Client: The target is a DM2 domain-containing protein from a candidate division WOR-3 bacterium: MPRGQALMNRTVKLTEAMQPVFGPGKTIKVRDINKKLWAYIKKHKLMSGEGPLMKRTIKLTPELQALMGKKVSVKVGEMMKLLWKYINANKLF

The starting nanobody is: QVQLQESGGGLVQAGGSLRLSCAASGTDFIIFLMGWYRQAPGKEREFVAAIIDEDFTNYADSVKGRFTISRDNAKNTVYLQMNSLKPEDTAVYYCAVYLFRASRARLERYWGQGTQVTVSS

This is the structural model for those sequences.
């Protein structure tokens, strides 16, 4: 059994600002955060650039800017860091 | 601790196929990018393929159309289906993951131990 599954079943509280990206409701499981985020990115065609995925950029919609800061775009790794900084700063996990 | 276990390597004739697997295990992490690199004798480790979630993929030009990366998020496992293998694909193949320690918002990269793929002419 993978040792990371216990973390993936834990929940994160959803702020109102998170709902346009992560769906309605008061909580979401950790395993679903990545799924919902990347589905949103795909739906709105936010990834651009060529080459390594980590060096590609994500255009920040107003909904993502509410979570990640007022930037036009960020690199893939930075986006993930900013999301989890928002979650931790607001004591959602 | 994050542990990566590759499997599926071996000896195969040119034109053949192999499927590599890499399972990630451990606690207190979230995997967002999984990928494969390879290293032939006397050469630098080079990128092969990567995947974020199930939809965002990238391939080295040398393997496009022949290799397919996929992943099972429930099992934290990434796969590399290698078709139409050539002798130049001979290398040790390494699994790699980028993950976060959720409580620290910290990006970390981990490597597996490698699995040998040998393609005979």
């Amino acid at each position: 059994m993978p040792r990371g599954q216990a973390l993936m079943n834990r929940t994160v509280k959803l702020t109102e600002a998170m709902q346009p990206v992560f769906g309605p409701g008061k909580t979401i499981k950790v395993r679903d955060i990545n799924k919902k985020l990347w589905a949103y990115i795909k739906k709105h065609k936010l990834m651009s650039g060529e080459g390594p995925l980590m060096k590609r950029t994500i255009k920040l919609t107003p909904e993502l800017q509410a979570l990640m800061g007022k930037k036009v775009s960020v690199k893939v790794g930075e986006m993930m860091k900013l999301l989890w900084k928002y979650i931790n700063a607001n004591k959602l996990f | 601790q994050v542990q990566l276990q590759e499997s599926g390597g071996g000896l195969v004739q040119a034109g053949g196929s192999l499927r590599l697997s890499c399972a990630a295990s451990g606690t207190d992490f979230i995997i967002f990018l999984m990928g494969w690199y390879r290293q032939a004798p006397g050469k630098e480790r080079e990128f092969v393929a990567a995947i974020i979630d199930e939809d965002f993929t990238n391939y080295a030009d040398s393997v496009k159309g022949r290799f397919t990366i996929s992943r099972d998020n429930a099992k934290n496992t990434v796969y590399l289906q290698m078709n139409s293998l050539k002798p130049e694909d001979t290398a040790v193949y390494y699994c790699a993951v980028y993950l976060f320690r959720a409580s620290r918002a910290r990006l970390e990269r981990y490597w597996g131990q490698g699995t040998q793929v040998t393609v005979s002419s």

How does it sit?

Consultant: All structures and binding effects here are computed, not measured. Numbering is sequential along each chain.

The nanobody covers a largely hydrophobic, helical surface. In CDR1, I30 meets target L7, V30 and W84, while F32 and L33 together cover target L53, M54 and M80. In CDR2, I52 and F56 lean on target W38, and D55 forms a salt bridge with target K42. CDR3 extends across target M80, K81, W84 and F93.

Client: The first trial makes the nanobody edits L33→W and N58→F. Is binding up, down, or flat?

Consultant: Down sharply, the prediction says. W33 reaches further, to target V76 and M80, while F58 in CDR2 loses asparagine's hydrogen bonds to target G51 and R56. The pose shifts and the salt bridge breaks, suggesting too much bulk, though neither edit can be singled out.

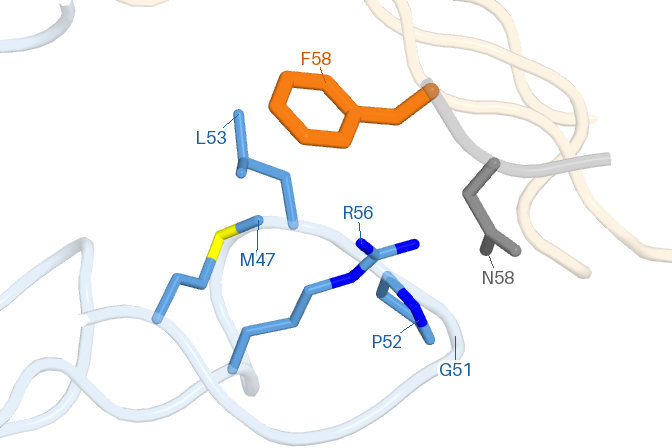
N58→F, with the old side chain gray, the new one orange, and target M47, G51, L53 and R56 blue. In every panel, a dashed line is a polar contact in that particular model; the discussion ignores those that don't recur across predictions.

Client: Is L33→F with R104→K likely to harm binding?

Consultant: Yes, likely very harmful. L33 normally rests against target L53 and M54, while R104 in CDR3 only grazes target N88. The variant cannot be placed reliably, so its contacts are unknown.

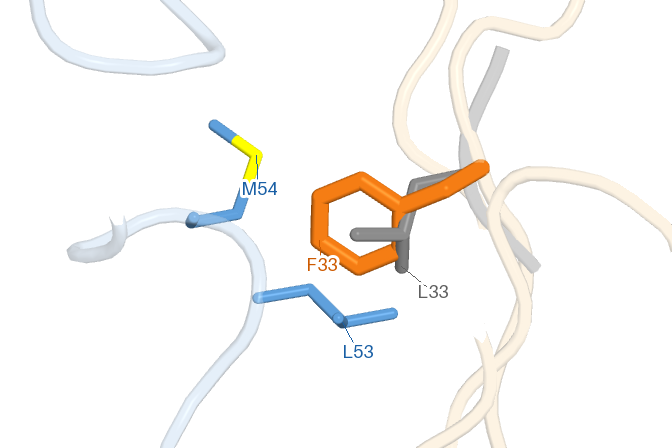
L33→F near target L53 and M54, with the variant laid onto the earlier design's pose.

Client: How's binding affected by N58→S?

Consultant: Positively, in the prediction. Serine trades the hydrogen bonds to target G51 and R56 for one to the target's L53 backbone, and nanobody framework residue F47 now meets target P52. A shorter polar side chain may let the surfaces settle closer. This becomes the current lead.

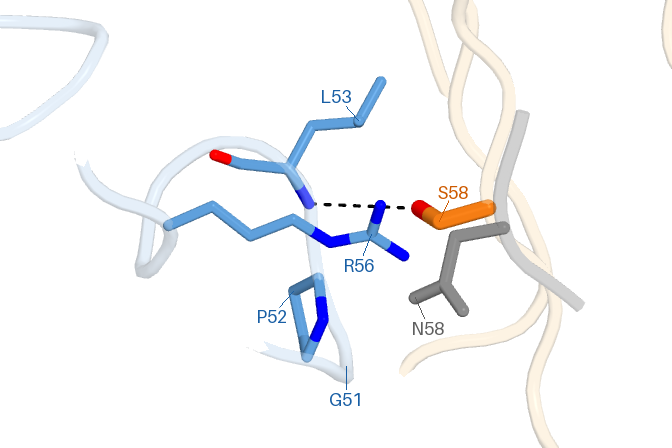
N58→S beside target G51, P52, L53 and R56.

Client: Does D55→V with F56→R cost us any binding?

Consultant: Yes, a large loss is predicted, with no dependable placement. Valine cannot keep the salt bridge to target K42, and arginine replaces a ring nestled among target W38, I41, K42 and M47. Removing a negative charge and adding a positive one beside that lysine is plausibly unfavorable.

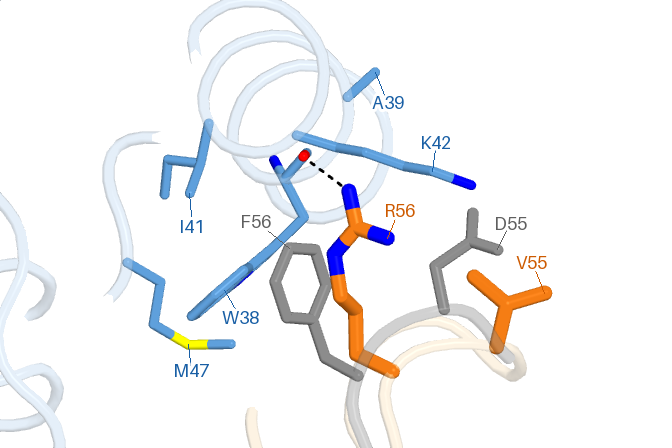
D55→V and F56→R near target W38, I41, K42 and M47.

Client: Up, down, or flat after I51→P in CDR2?

Consultant: Predicted binding is far down. I51 only brushes target L53, and the variant has no trustworthy pose. Proline lacks a backbone NH and restricts the chain, so it may distort the strand leading into this loop.

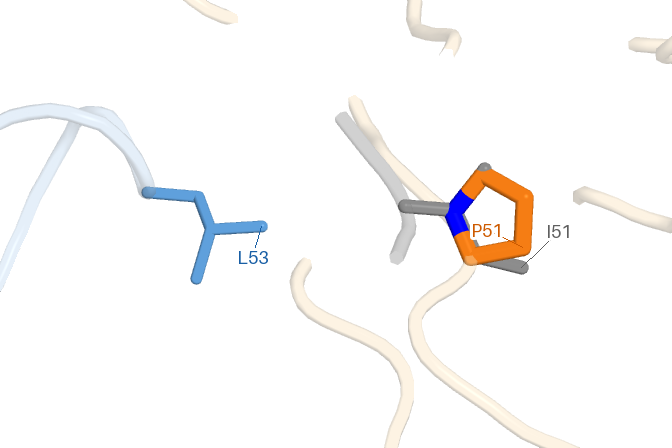
I51→P near target L53.

Client: Is F100→L in CDR3 likely to be harmful?

Consultant: No, likely beneficial. Leucine keeps the ring's contacts with target M80 and W84 but releases target K81, while nanobody L107 gains contact with target G77 and K81. A smaller hydrophobic group seems to fit this helix better. The edit joins N58→S in the current lead.

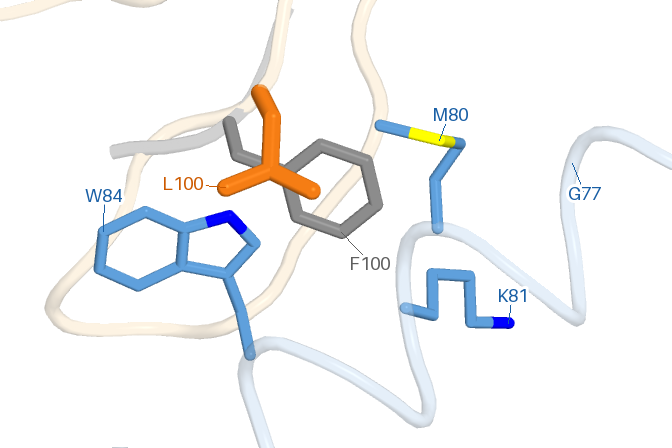
F100→L against target G77, M80, K81 and W84.

Client: How's binding affected by S103→L with L107→T, both in CDR3?

Consultant: Positively, as modelled, and both carry forward. S103 hardly reaches target N88, whereas L103 hydrogen-bonds to it through its own backbone and lays its nonpolar side chain against target F93. T107 largely lets go of target G77 and K81, while nanobody I30, F32 and A50 gain contacts. The credit belongs to the pair.

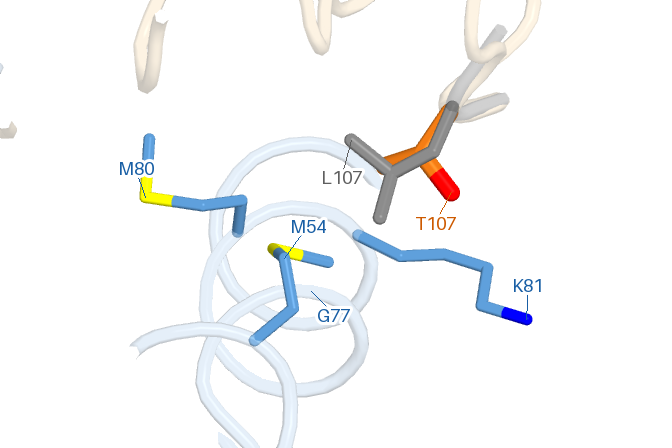
L107→T near target M54, G77, M80 and K81.

Client: Do D28→L and F56→Y cost us anything?

Consultant: Yes, predicted binding is lost. Position 28 in CDR1 skims target L7 either way. Y56 adds a hydrogen bond to the target's K42 backbone and exchanges target I41 for L53. Its hydroxyl may displace the ring, but either edit could be responsible.

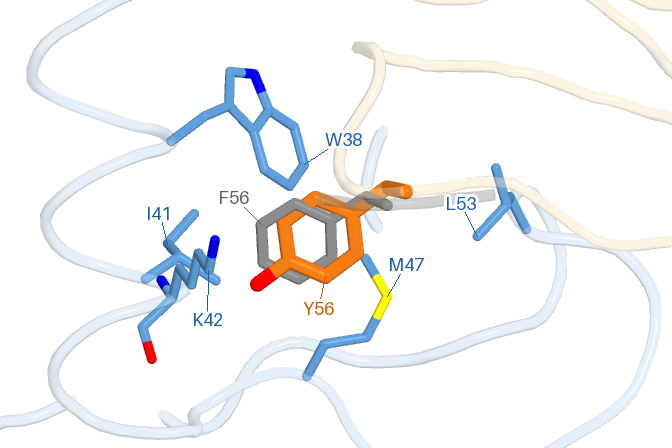
F56→Y among target W38, I41, K42, M47 and L53.

Client: Up, down, or flat with D53→H in CDR2?

Consultant: Down, by prediction. Aspartate scarcely meets target W38, while histidine lies against both W38 and K35 of the target. Losing a negative charge near that lysine may outweigh the added contact.

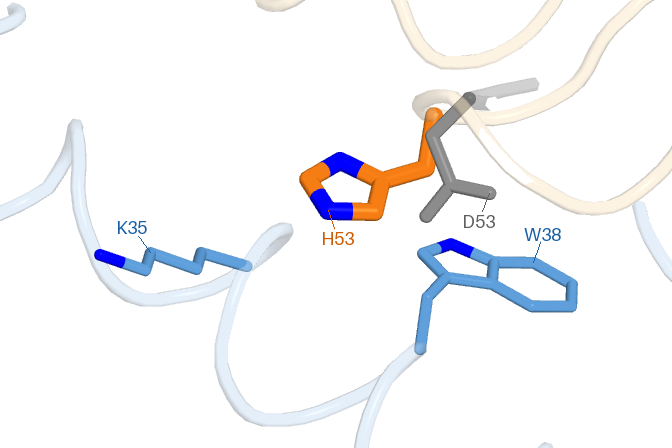
D53→H beside target K35 and W38.

Client: Is Y98→L with A102→P, in CDR3, likely to hurt?

Consultant: Yes, likely harmful. L98 still touches target M54. P102 keeps alanine's contact with target W84 and backbone hydrogen bond to target N88, and adds target L7. Meanwhile target L53 loses nanobody A50 and gains nanobody F56. These contacts don't clearly explain the decline.

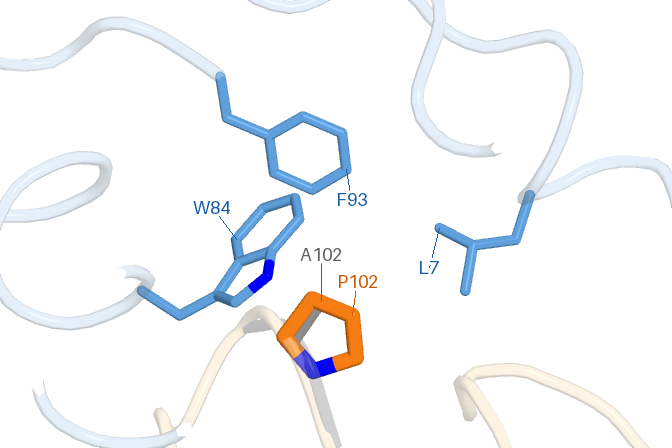
A102→P near target L7, W84 and F93.

Client: How's binding affected by F29→Y and D55→E?

Consultant: Negatively, in the prediction. Position 29 in CDR1 stays at the fringe of target L7, and the longer E55 preserves the salt bridge with target K42. Both edits are conservative, and the contacts reveal no cause.

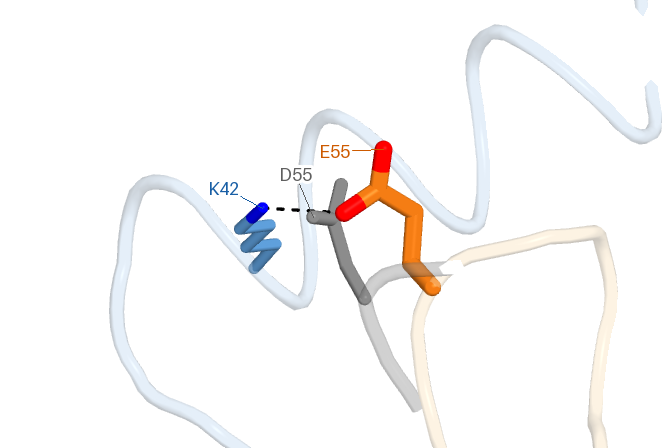
D55→E beside target K42.

Client: Does A102→P cost us binding when paired with Y98→D?

Consultant: No cost is predicted, and the current lead stays. D98 retains target M54 and P102 again adds target L7, though nanobody L100 loses target M80. Alongside this proline, aspartate thus fares better at 98 than leucine, suggesting the position need not be hydrophobic.

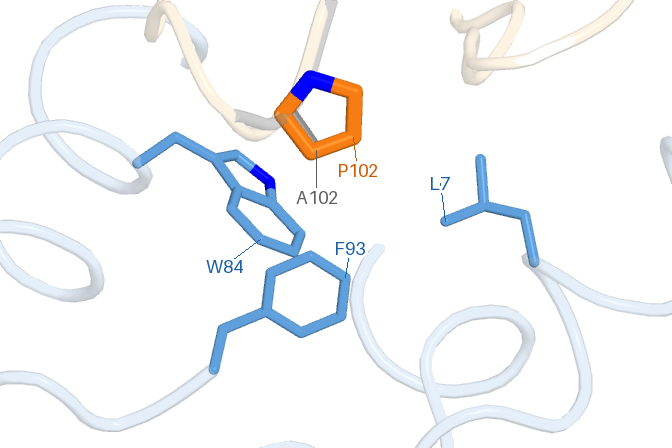
A102→P with target L7, W84 and F93.

Client: Up, down, or flat for A102→P with L103→A?

Consultant: Flat, as computed, so neither is kept. A103 loses target F93, but P102 picks it up along with target L7, perhaps compensating. Both backbone hydrogen bonds to target N88 survive, while nanobody L100 again leaves target M80.

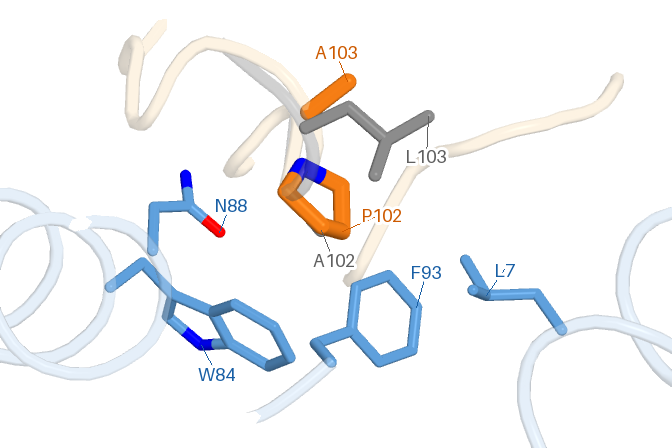
A102→P and L103→A near target L7, W84, N88 and F93.

Client: Is L33→F alone likely to be harmful?

Consultant: Yes, likely very harmful. The ring meets target L53 and M54 as leucine does, but target L53 loses its contact with nanobody A50 and its hydrogen bond with nanobody S58. Extra bulk probably props the surfaces apart, which also fits both earlier trials with an aromatic residue here.

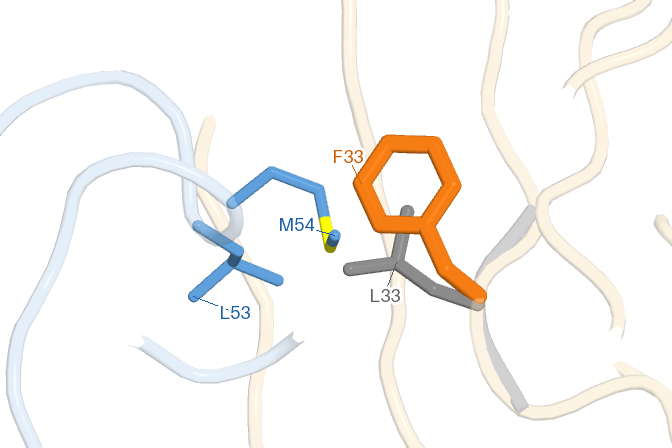
L33→F against target L53 and M54.

Client: How's binding affected by F32→G in CDR1?

Consultant: Negatively, as modelled. Phenylalanine spans target M54, V76, G77 and M80, whereas glycine makes no lasting contact, and nanobody A50 also slips off target L53. The loss probably comes from uncovering that hydrophobic patch.

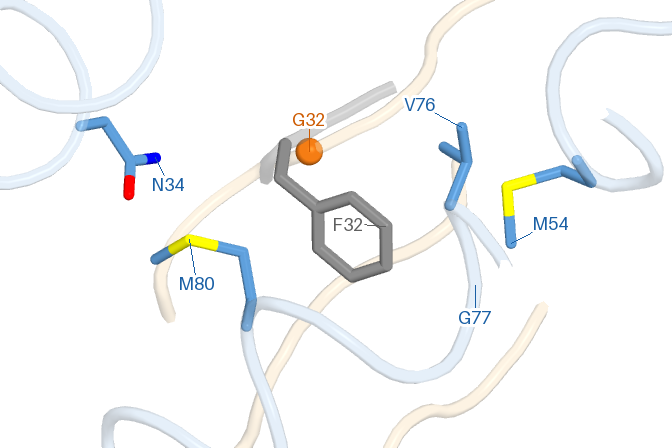
F32→G near target M54, V76, G77 and M80.

Client: Does I51→L cost us anything?

Consultant: Yes, binding is expected to fall. Both isomers only graze target L53, so direct contact doesn't explain it. Taken with the proline result, this suggests that isoleucine supports the shape of CDR2.

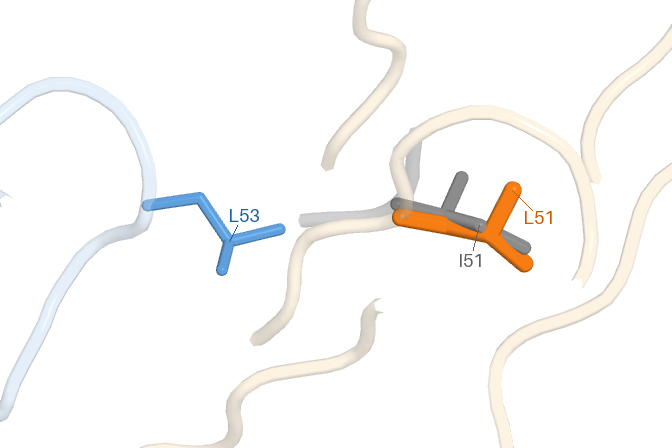
I51→L near target L53.

Client: Up, down, or flat after I52→A and F56→Y?

Consultant: Down, the prediction says. The shorter A52 keeps target W38 but cannot reach target L53. Y56 again hydrogen-bonds to the target's K42 backbone and swaps target I41 for L53. That extra bond yields no net gain in either pairing, though tyrosine's own effect remains uncertain.

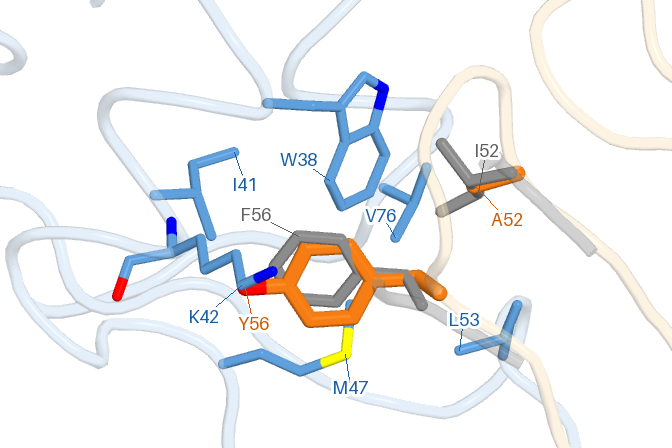
I52→A and F56→Y among target W38, I41, K42, M47 and L53.

Client: Is D53→M with L100→W likely to harm binding?

Consultant: Yes, likely by a lot. M53 spreads over target N34, K35 and W38, where aspartate makes little contact. W100 keeps target M80 and W84, but nanobody A102 and L103 lose their backbone hydrogen bonds to target N88. The big ring may lift CDR3, consistent with leucine outperforming phenylalanine, though removing the aspartate could also contribute.

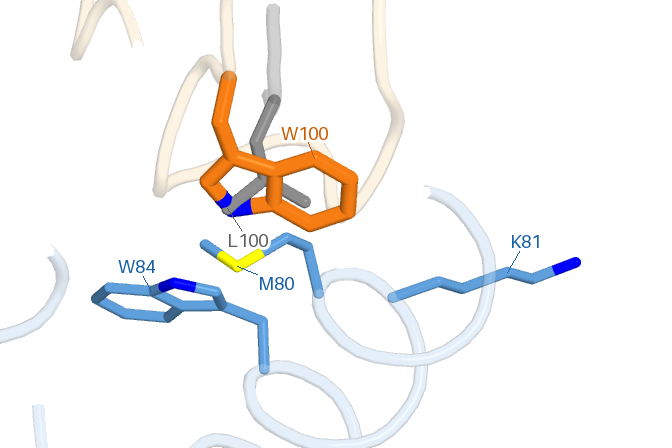
L100→W against target M80, K81 and W84.

Client: Which design is best overall?

Consultant: The current lead, carrying N58→S, F100→L, S103→L and L107→T. It is predicted to bind far better than the start, with a confidently modelled interface: QVQLQESGGGLVQAGGSLRLSCAASGTDFIIFLMGWYRQAPGKEREFVAAIIDEDFTSYADSVKGRFTISRDNAKNTVYLQMNSLKPEDTAVYYCAVYLLRALRARTERYWGQGTQVTVSS

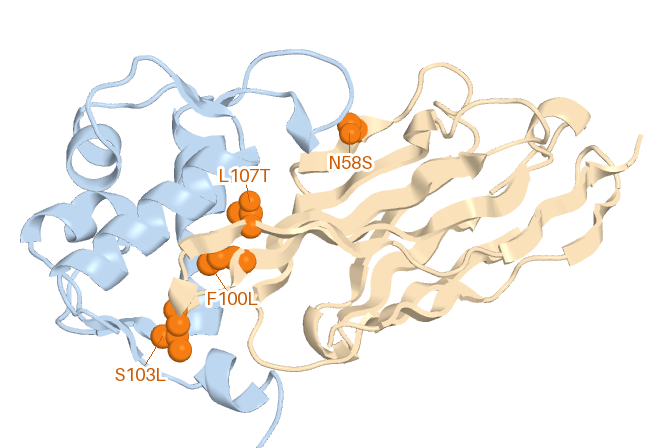
The final complex, with the target pale blue, the nanobody pale orange, and side chains that differ from the start as orange spheres.

Client: What does this target want from a binder?

Consultant: The predictions favor hydrophobic side chains of closely matched size. In CDR1, that means I30 against target M8, V30 and W84, a ring at 32 over target M54 and M80, and leucine at 33.

In CDR2, they favor small, polar S58 bonding to the target's L53 backbone, and retaining I51 and D53 despite their scant contact. They also support I52 and F56 around target W38, and D55 opposite target K42, though that evidence comes from paired edits.

In CDR3, they favor leucine at 100 against target M80 and W84, backbone hydrogen bonds from 102 and 103 to target N88, and a nonpolar group reaching target F93. Positions 98, 102 and 103 tolerate some combinations of edits.

They argue against aromatics at 33, glycine at 32 and proline at 51, and more tentatively against tryptophan at 100 or positive charge beside target K42. Added contact alone is a poor guide to predicted binding, especially when existing hydrogen bonds are lost to make room.